The target is a DUF4242 domain-containing protein from Bradyrhizobium.

Target sequence: MPKKNCLIVHAAGRQLDLLRGEASRIARANKVDWWIDRADVGTLFCFEDANAADAFARTCDNFGVRCQDG

Starting antibody Fv, numbered sequentially along each chain: VH: EVQLVESGGGLVKPGGSLRLSCAASGYSISDYRTHWVRQAPGKGLEWIGYINANIGSIHYNEKFKTRFTISVDKAKNSAYLQMNSLRAEDTAVYYCTRKDDDTGAFAYWGQGTLVTVSS VL: DIQMTQSPSSLSASVGDRVTITCRASEDIEGFLAWYQQKPGKVPKLLIYDASNLHTGVPSRFSGTGSGTDYTLTISSLQPEDVATYFCQQYISRTLTFGQGTKLEIK

Co-folded model of the target and the binder:
């Protein structure tokens, strides 16, 4: 089953660094935790709640970065 | 002014239980996760877990998950650490701590409360 | 869990010396690293966050550098009041971990 409130992010280098910064900003704004977890492909970004995960998914779309439910 | 005050420490026999309190003031406990960290005498810092009082989410260090329970009483603006099946190695000063908005690191610490587990 | 290993475990240095303490993470923590100072009998105090940013009120003789798995705390000119144990801590993972500490003394 996919992990709750996690997104597999297909990014590297500078894009990944920017997305880590955005994850931190989104989590702070939503008063929730966020963390990195392992994925077979890409990087798993996880959030304490769905609102933060949804906001992060939108950020990925705005950056043109492929992400999918983890 | 942000303050955290721990209480409830003391002497307890092995196998016993103890509940620690963390009273927060200067902010709502629902706005920030409350973390518990301990330090055995002369030793390093060990993270226990946190509670997010806003959404009811709790995350533990796996080492403590079966014996320790974190809870909150929003009306008292307080968090709690229930410790069961205590062992000598649980002897430590227990801190509650909170992250700072700007840093994401532990900027606010209580004074700590000493738990001694001894026959 | 991400293991944090500090080196050295203890050191002794003279006032005015440049002091370097290292912290190695078992996996990439992407600069999500804090340094704490704990003076004898006191509670921990945040020194540096995000690997290199000084927390408010921290003297400029303290600095942090590093990336990936390797991080360094430097005191450019050791002062007597810097006697303490120093801890690194990662906060990229949901489960937070600290280094074992480095005890700094004045000889």
């Amino acid at each position: 089953m996919p992990k709750k409130n996690c997104l597999i992010v297909h990014a590297a280098g500078r894009q990944l660094d920017l997305l880590r910064g955005e994850a931190s900003r989104i989590a702070r704004a939503n008063k929730v935790d966020w963390w990195i977890d392992r994925a077979d492909v890409g990087t798993l970004f996880c959030f304490e709640d769905a609102n933060a995960a949804d906001a992060f998914a939108r950020t990925c779309d705005n950056f043109g970065v492929r992400c999918q439910d983890g | 002014e942000v303050q955290l005050v721990e209480s409830g420490g003391g002497l307890v026999k092995p196998g016993g239980s103890l509940r620690l309190s963390c009273a927060a003031s200067g902010y709502s406990i629902s706005d920030y996760r409350t973390h518990w960290v301990r330090q055995a005498p002369g030793k390093g810092l060990e993270w226990i877990g946190y509670i997010n009082a806003n959404i009811g989410s709790i995350h533990y260090n796996e080492k403590f998950k079966t014996r320790f329970t974190i809870s909150v009483d929003k009306a008292k603006n307080s968090a709690y650490l229930q410790m069961n099946s205590l062992r000598a190695e649980d002897t430590a000063v227990y801190y509650c701590t909170r992250k700072d908005d700007d840093t994401g690191a532990f900027a606010y610490w209580g004074q700590g409360t000493l738990v001694t587990v001894s026959s | 869990d991400i293991q944090m290993t500090q080196s050295p475990s203890s050191l002794s240095a003279s006032v005015g010396d440049r002091v370097t303490i290292t912290c190695r993470a078992s996996e990439d923590i992407e600069g999500f690293l804090a340094w704490y100072q704990q003076k004898p009998g006191k509670v921990p105090k945040l020194l540096i966050y995000d690997a290199s940013n000084l927390h408010t009120g921290v003297p400029s003789r303290f600095s942090g550098t590093g990336s990936g798995t390797d991080y360094t705390l430097t005191i450019s000119s050791l002062q007597p009041e810097d006697v303490a144990t120093y801890f690194c801590q990662q906060y990229i993972s949901r489960t937070l971990t600290f280094g074992q500490g480095t005890k700094l003394e004045i000889k």

All structures and outcomes here come from computed predictions, not from measurements.

Problem. Light Ile92, in CDR-L3, packs against target Ile36, and their backbones share a hydrogen bond. What does the swap Ile92Phe do?

Solution. Predicted affinity falls, so Ile92 stays. The ring keeps those contacts and reaches target Asp37 and Arg38, but salt bridges disappear between light Glu30 and target Arg20 and between light Arg94 and target Glu48. The extra bulk may nudge neighbouring side chains out of place.

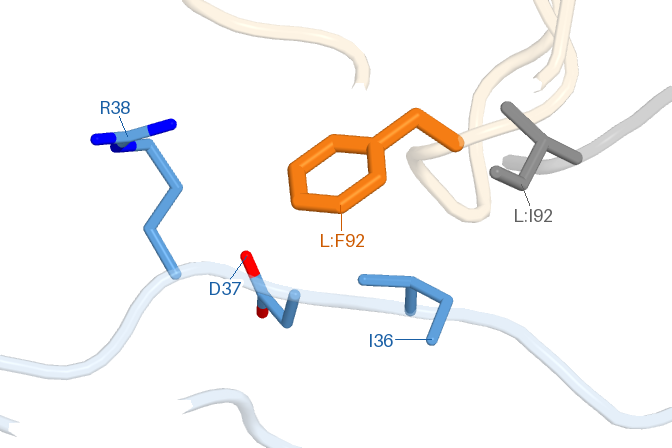
Light Ile92Phe beside target Ile36, Asp37 and Arg38, with the old side chain gray, the new one orange and the target's residues blue. Throughout, dashed lines are the polar contacts of just the one model drawn; the text counts only contacts that most of the models share.

Problem. Light Glu30, in CDR-L1, lies against Arg20 on a target helix and forms a salt bridge with it. How does Glu30Leu fare?

Solution. The swap is predicted to stabilize the complex, and this variant becomes the baseline. Leucine gives up the salt bridge, while its backbone hydrogen-bonds to Arg20. Exposed charge pairs often barely repay the cost of shedding water, and removing an acid near target Asp17 may also help.

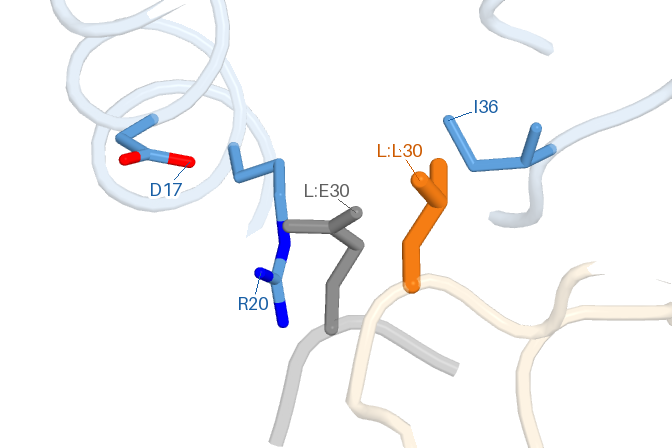
Light Glu30Leu with target Asp17, Arg20 and Ile36.

Problem. Heavy Asp101, in CDR-H3, rests on target Arg28 and hydrogen-bonds to it through its own backbone. Light Ile92 holds target Ile36. What follows from combining heavy Asp101Glu with light Ile92Trp?

Solution. Predicted affinity falls sharply, and neither swap is kept. The complex cannot be modelled reliably, so there are no contacts to interpret. Tryptophan may be too bulky, given the phenylalanine result, but this pair cannot separate the causes.

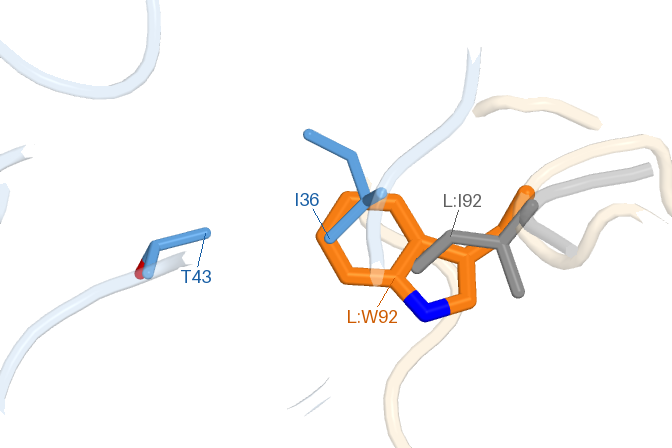
Light Ile92Trp with target Ile36 and Thr43.

Problem. Light Leu30 engages target Arg20 through a backbone hydrogen bond. What happens with Leu30Met?

Solution. Predicted affinity rises, making this the new baseline. Methionine retains the bond and packs against target Leu16 and Arg20. Its longer, flexible side chain probably reaches nonpolar surface that branched leucine misses.

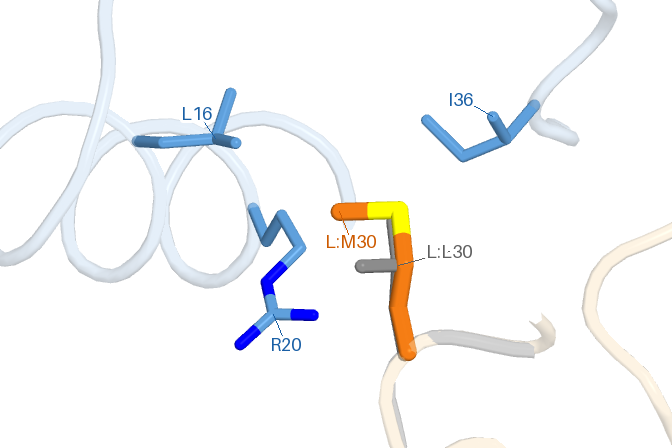
Light Leu30Met with target Leu16, Arg20 and Ile36.

Problem. Heavy Asn54, in CDR-H2, only grazes target Asn30 and Lys31. What is the effect of Asn54Ile?

Solution. This swap is predicted to destabilize the complex severely and is dropped. Isoleucine packs on Lys31, but heavy Ser57 loses its packing on target Glu48, and heavy Asp101 and Asp102 lose contacts with target Arg28. Branching next to the backbone may suit this loop poorly.

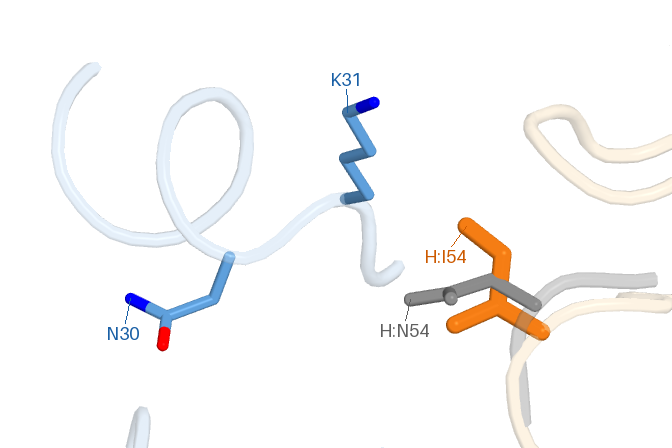
Heavy Asn54Ile with target Asn30 and Lys31.

Problem. Heavy Ile55, also in CDR-H2, sits against Glu48 in a target loop. How does the complex respond to Ile55Trp?

Solution. Predicted affinity falls steeply, and the baseline stands. The antibody shifts, with tryptophan lying on target Lys31, Val32 and Asp33 and hydrogen-bonding to the Val32 backbone. Other contacts form, but heavy Asp31 loses its salt bridge to Lys31, and heavy Arg33 loses its bond to Val32 and its packing on Asp33. The large ring apparently fits only by rearranging the interface.

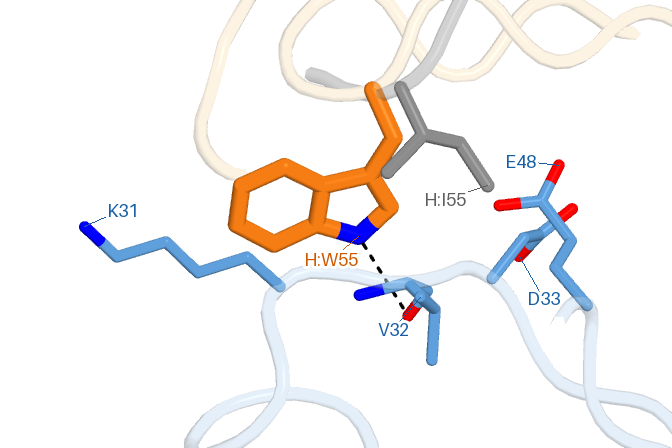
Heavy Ile55Trp with target Lys31, Val32, Asp33 and Glu48, the old binder overlaid on the new pose.

Problem. Heavy Asp101 contacts target Arg28, while light Met30 covers target Leu16 and Arg20. What do heavy Asp101Tyr and light Met30Asp do together?

Solution. The pair is predicted to destabilize the complex greatly, so both are discarded. Tyrosine leaves Arg28 to pack on target Lys31 and hydrogen-bond to its backbone. Aspartate forms a salt bridge with Arg20, but abandons Leu16 and brings negative charge close to target Asp17. Repulsion there would fit the earlier gain from removing glutamate, though either swap could be responsible.

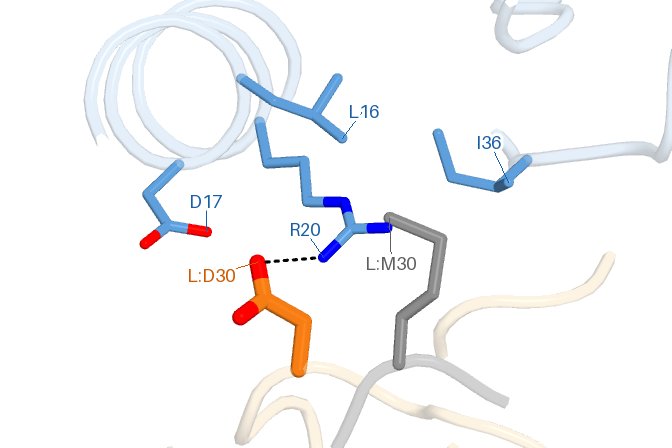
Light Met30Asp with target Leu16, Asp17, Arg20 and Ile36.

Problem. Heavy Asn52, in CDR-H2, hydrogen-bonds to the target's Lys31 backbone and to Glu48, against which it also packs. What comes of Asn52Ser?

Solution. There is a large fall in predicted affinity, and Asn52 remains. The antibody adopts a different pose, where serine makes no lasting target contact. Asparagine's amide can bridge two partners, and serine is probably too short to do so.

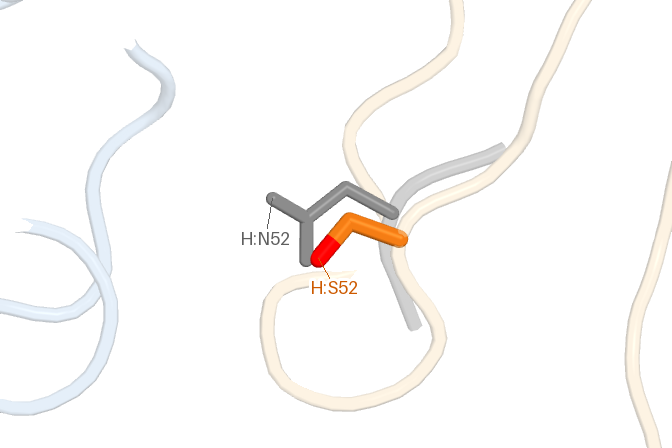
Heavy Asn52Ser, with the old binder overlaid on the new pose and no target residue near enough to draw.

Problem. Heavy Tyr50, in CDR-H2, packs against and hydrogen-bonds to target Asp33 and Glu48, while heavy Asn52 links target Lys31 and Glu48. How does Tyr50Ser with Asn52Arg compare with the baseline?

Solution. Predicted affinity falls a long way, and the variant is set aside. No dependable pose emerges. Although arginine could complement the target's acids, replacing both residues probably dismantles a closely fitted hydrogen-bond network. Their separate shares are unknown.

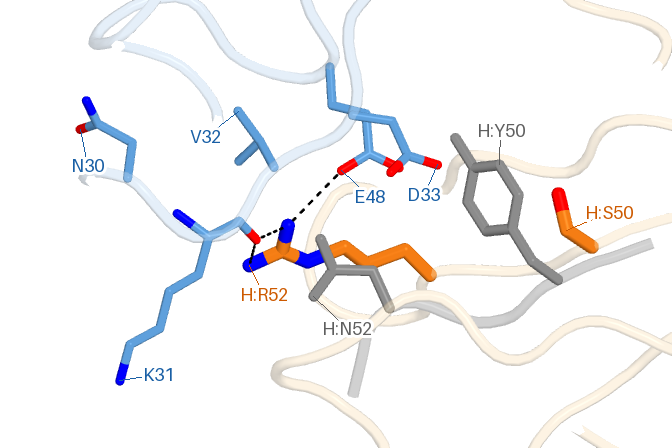
Heavy Tyr50Ser and Asn52Arg with target Asn30, Lys31, Val32, Asp33 and Glu48.

Problem. Heavy Asn54 still just brushes target Asn30 and Lys31. What does Asn54Tyr do?

Solution. It is predicted to stabilize the complex and joins the baseline. Tyrosine packs on Lys31, while heavy Ser57 stops packing on target Glu48. Isoleucine did both too, so shape may be the difference: a flat ring can lie along lysine's hydrocarbon stem without branching next to the backbone.

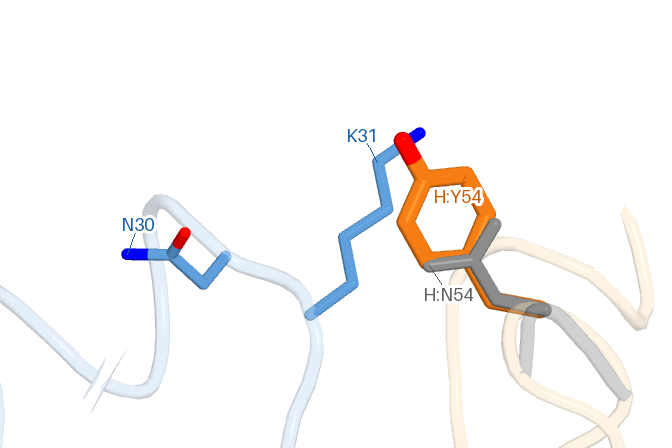
Heavy Asn54Tyr with target Asn30 and Lys31.

Problem. Heavy Tyr54 now lies against target Lys31. What happens when Tyr54Phe removes its hydroxyl?

Solution. Predicted affinity is essentially unchanged, and the baseline keeps tyrosine. Phenylalanine packs on the same lysine, suggesting that the ring supplies the benefit.

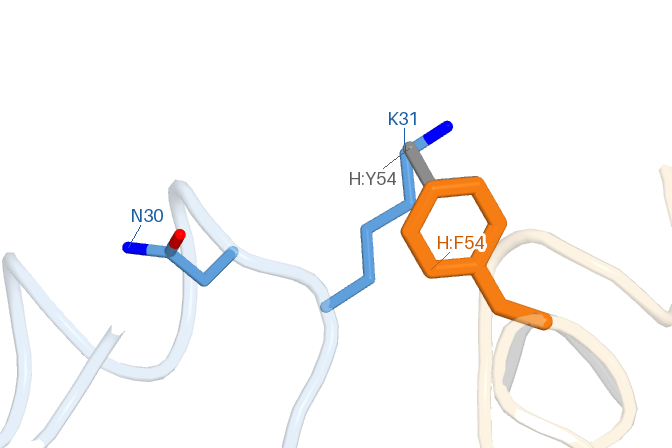
Heavy Tyr54Phe with target Asn30 and Lys31.

Problem. In CDR-L3, light Ser93 skims target Trp35 and Ile36, while light Arg94 packs on Trp35 and forms a salt bridge with target Glu48. What results from Ser93Tyr plus Arg94Ile?

Solution. Together they are predicted to destabilize the complex strongly, and neither carries forward. Tyrosine packs on Ile36, isoleucine on Trp35, and further packing appears nearby, but the Glu48 salt bridge is gone. That loss is a plausible cause, although neither swap is tested alone.

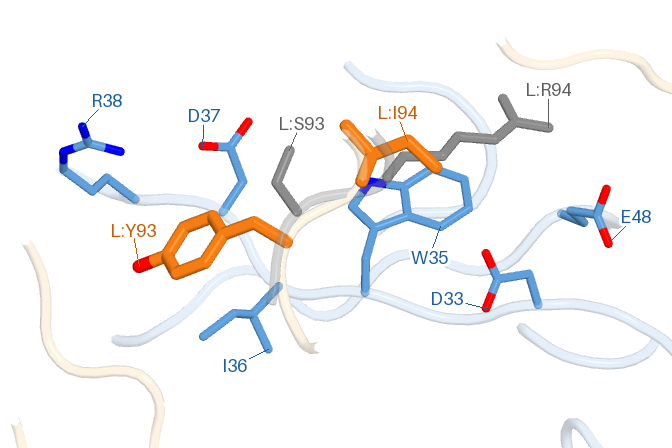
Light Ser93Tyr and Arg94Ile with target Asp33, Trp35, Ile36, Asp37, Arg38 and Glu48.

Problem. Heavy Asp101 hydrogen-bonds through its backbone to target Arg28. What does Asp101Glu do on its own?

Solution. Predicted affinity holds about level, so aspartate stays. Glutamate preserves the charge and the bond, adding some packing on Arg28. This tolerance points toward light Ile92Trp as the trouble in their earlier pairing, though the baseline has since changed.

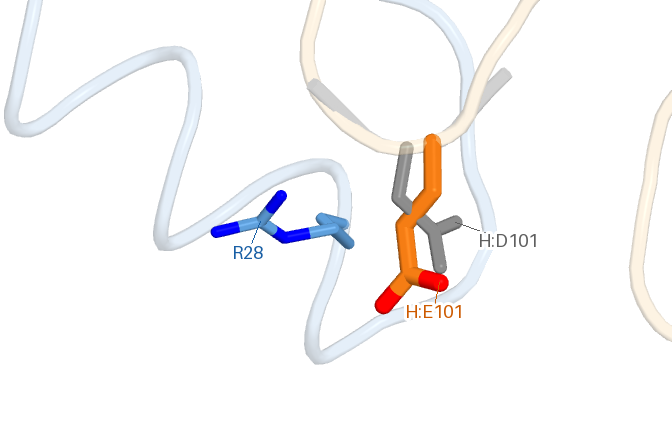
Heavy Asp101Glu with target Arg28.

Problem. Heavy Asp31, in CDR-H1, forms a salt bridge with target Lys31. How does Asp31Tyr fare?

Solution. Predicted affinity falls, and the swap is rejected. Tyrosine packs on Lys31 but cannot balance its charge. With heavy Tyr54 already against that lysine, a second ring probably offers less than the acid did.

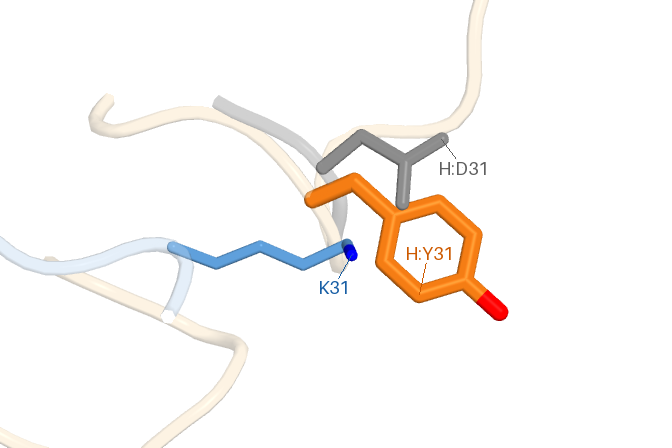
Heavy Asp31Tyr with target Lys31.

Problem. Heavy Arg33, in CDR-H1, hydrogen-bonds to the target's Val32 backbone and meets target Asp33 through packing and a salt bridge. Light Phe32, in CDR-L1, rests on target Arg20, Trp34 and Ile36. What do heavy Arg33Ile and light Phe32Leu do together?

Solution. Predicted affinity rises, and both enter the baseline. Isoleucine keeps only the Asp33 packing, leucine hardly reaches its neighbours, and heavy Asn52 stops packing on target Glu48. However, target Arg28 gains a hydrogen bond from the heavy Asp31 backbone, packing from heavy Tyr32, and a salt bridge from heavy Asp101 in place of a backbone bond. Smaller side chains may let the antibody settle against Arg28, but neither swap can be credited alone.

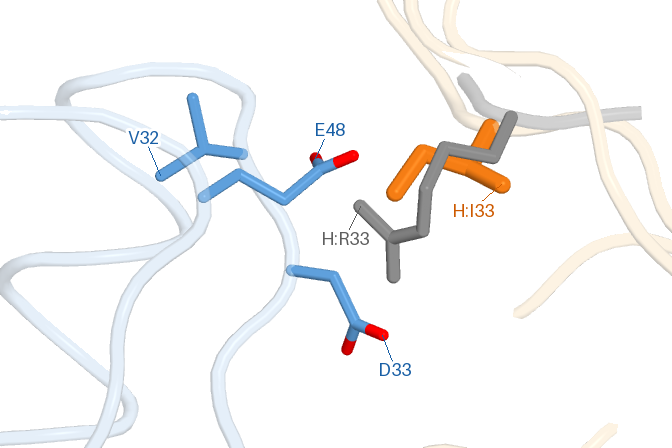
Heavy Arg33Ile with target Val32, Asp33 and Glu48.

This baseline is the best design overall, carrying heavy Arg33Ile and Asn54Tyr with light Glu30Met and Phe32Leu. Its interface is modelled confidently, and its predicted affinity is far above that of the start.

Final sequence: VH: EVQLVESGGGLVKPGGSLRLSCAASGYSISDYITHWVRQAPGKGLEWIGYINAYIGSIHYNEKFKTRFTISVDKAKNSAYLQMNSLRAEDTAVYYCTRKDDDTGAFAYWGQGTLVTVSS VL: DIQMTQSPSSLSASVGDRVTITCRASEDIMGLLAWYQQKPGKVPKLLIYDASNLHTGVPSRFSGTGSGTDYTLTISSLQPEDVATYFCQQYISRTLTFGQGTKLEIK

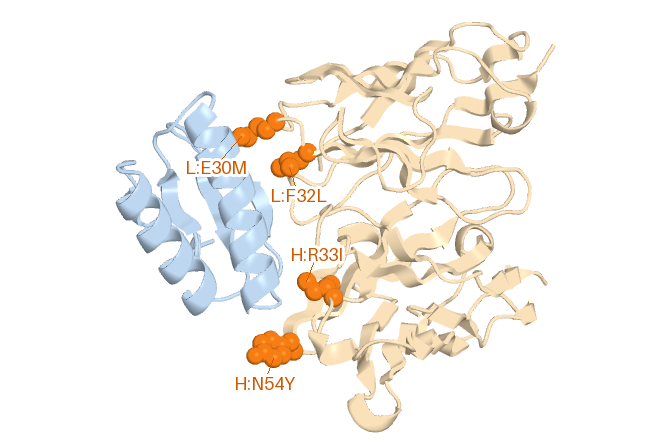
The whole final complex, with the target pale blue, the binder pale orange and side chains that differ from the start as orange spheres.

For this target, the predictions favor a polar network around its Asp33 and Glu48, supplied by heavy Tyr50, Asn52 and Ser57 and light Arg94. Target Lys31 suits an acid at heavy 31 and an aromatic ring at heavy 54, while target Arg28 accepts either acid at heavy 101. The patch around target Leu16 and Arg20 prefers a flexible nonpolar side chain at light 30, with methionine the best tried. Isoleucine suits heavy 55 and light 92, and the smaller residues at heavy 33 and light 32 are supported as a pair.

The predictions argue against large rings at heavy 55 or light 92, isoleucine at heavy 54, a shorter side chain at heavy 52, and an acid near target Asp17. They also discourage trading the salt bridge at heavy 31, and probably the one at light 94, for packing alone.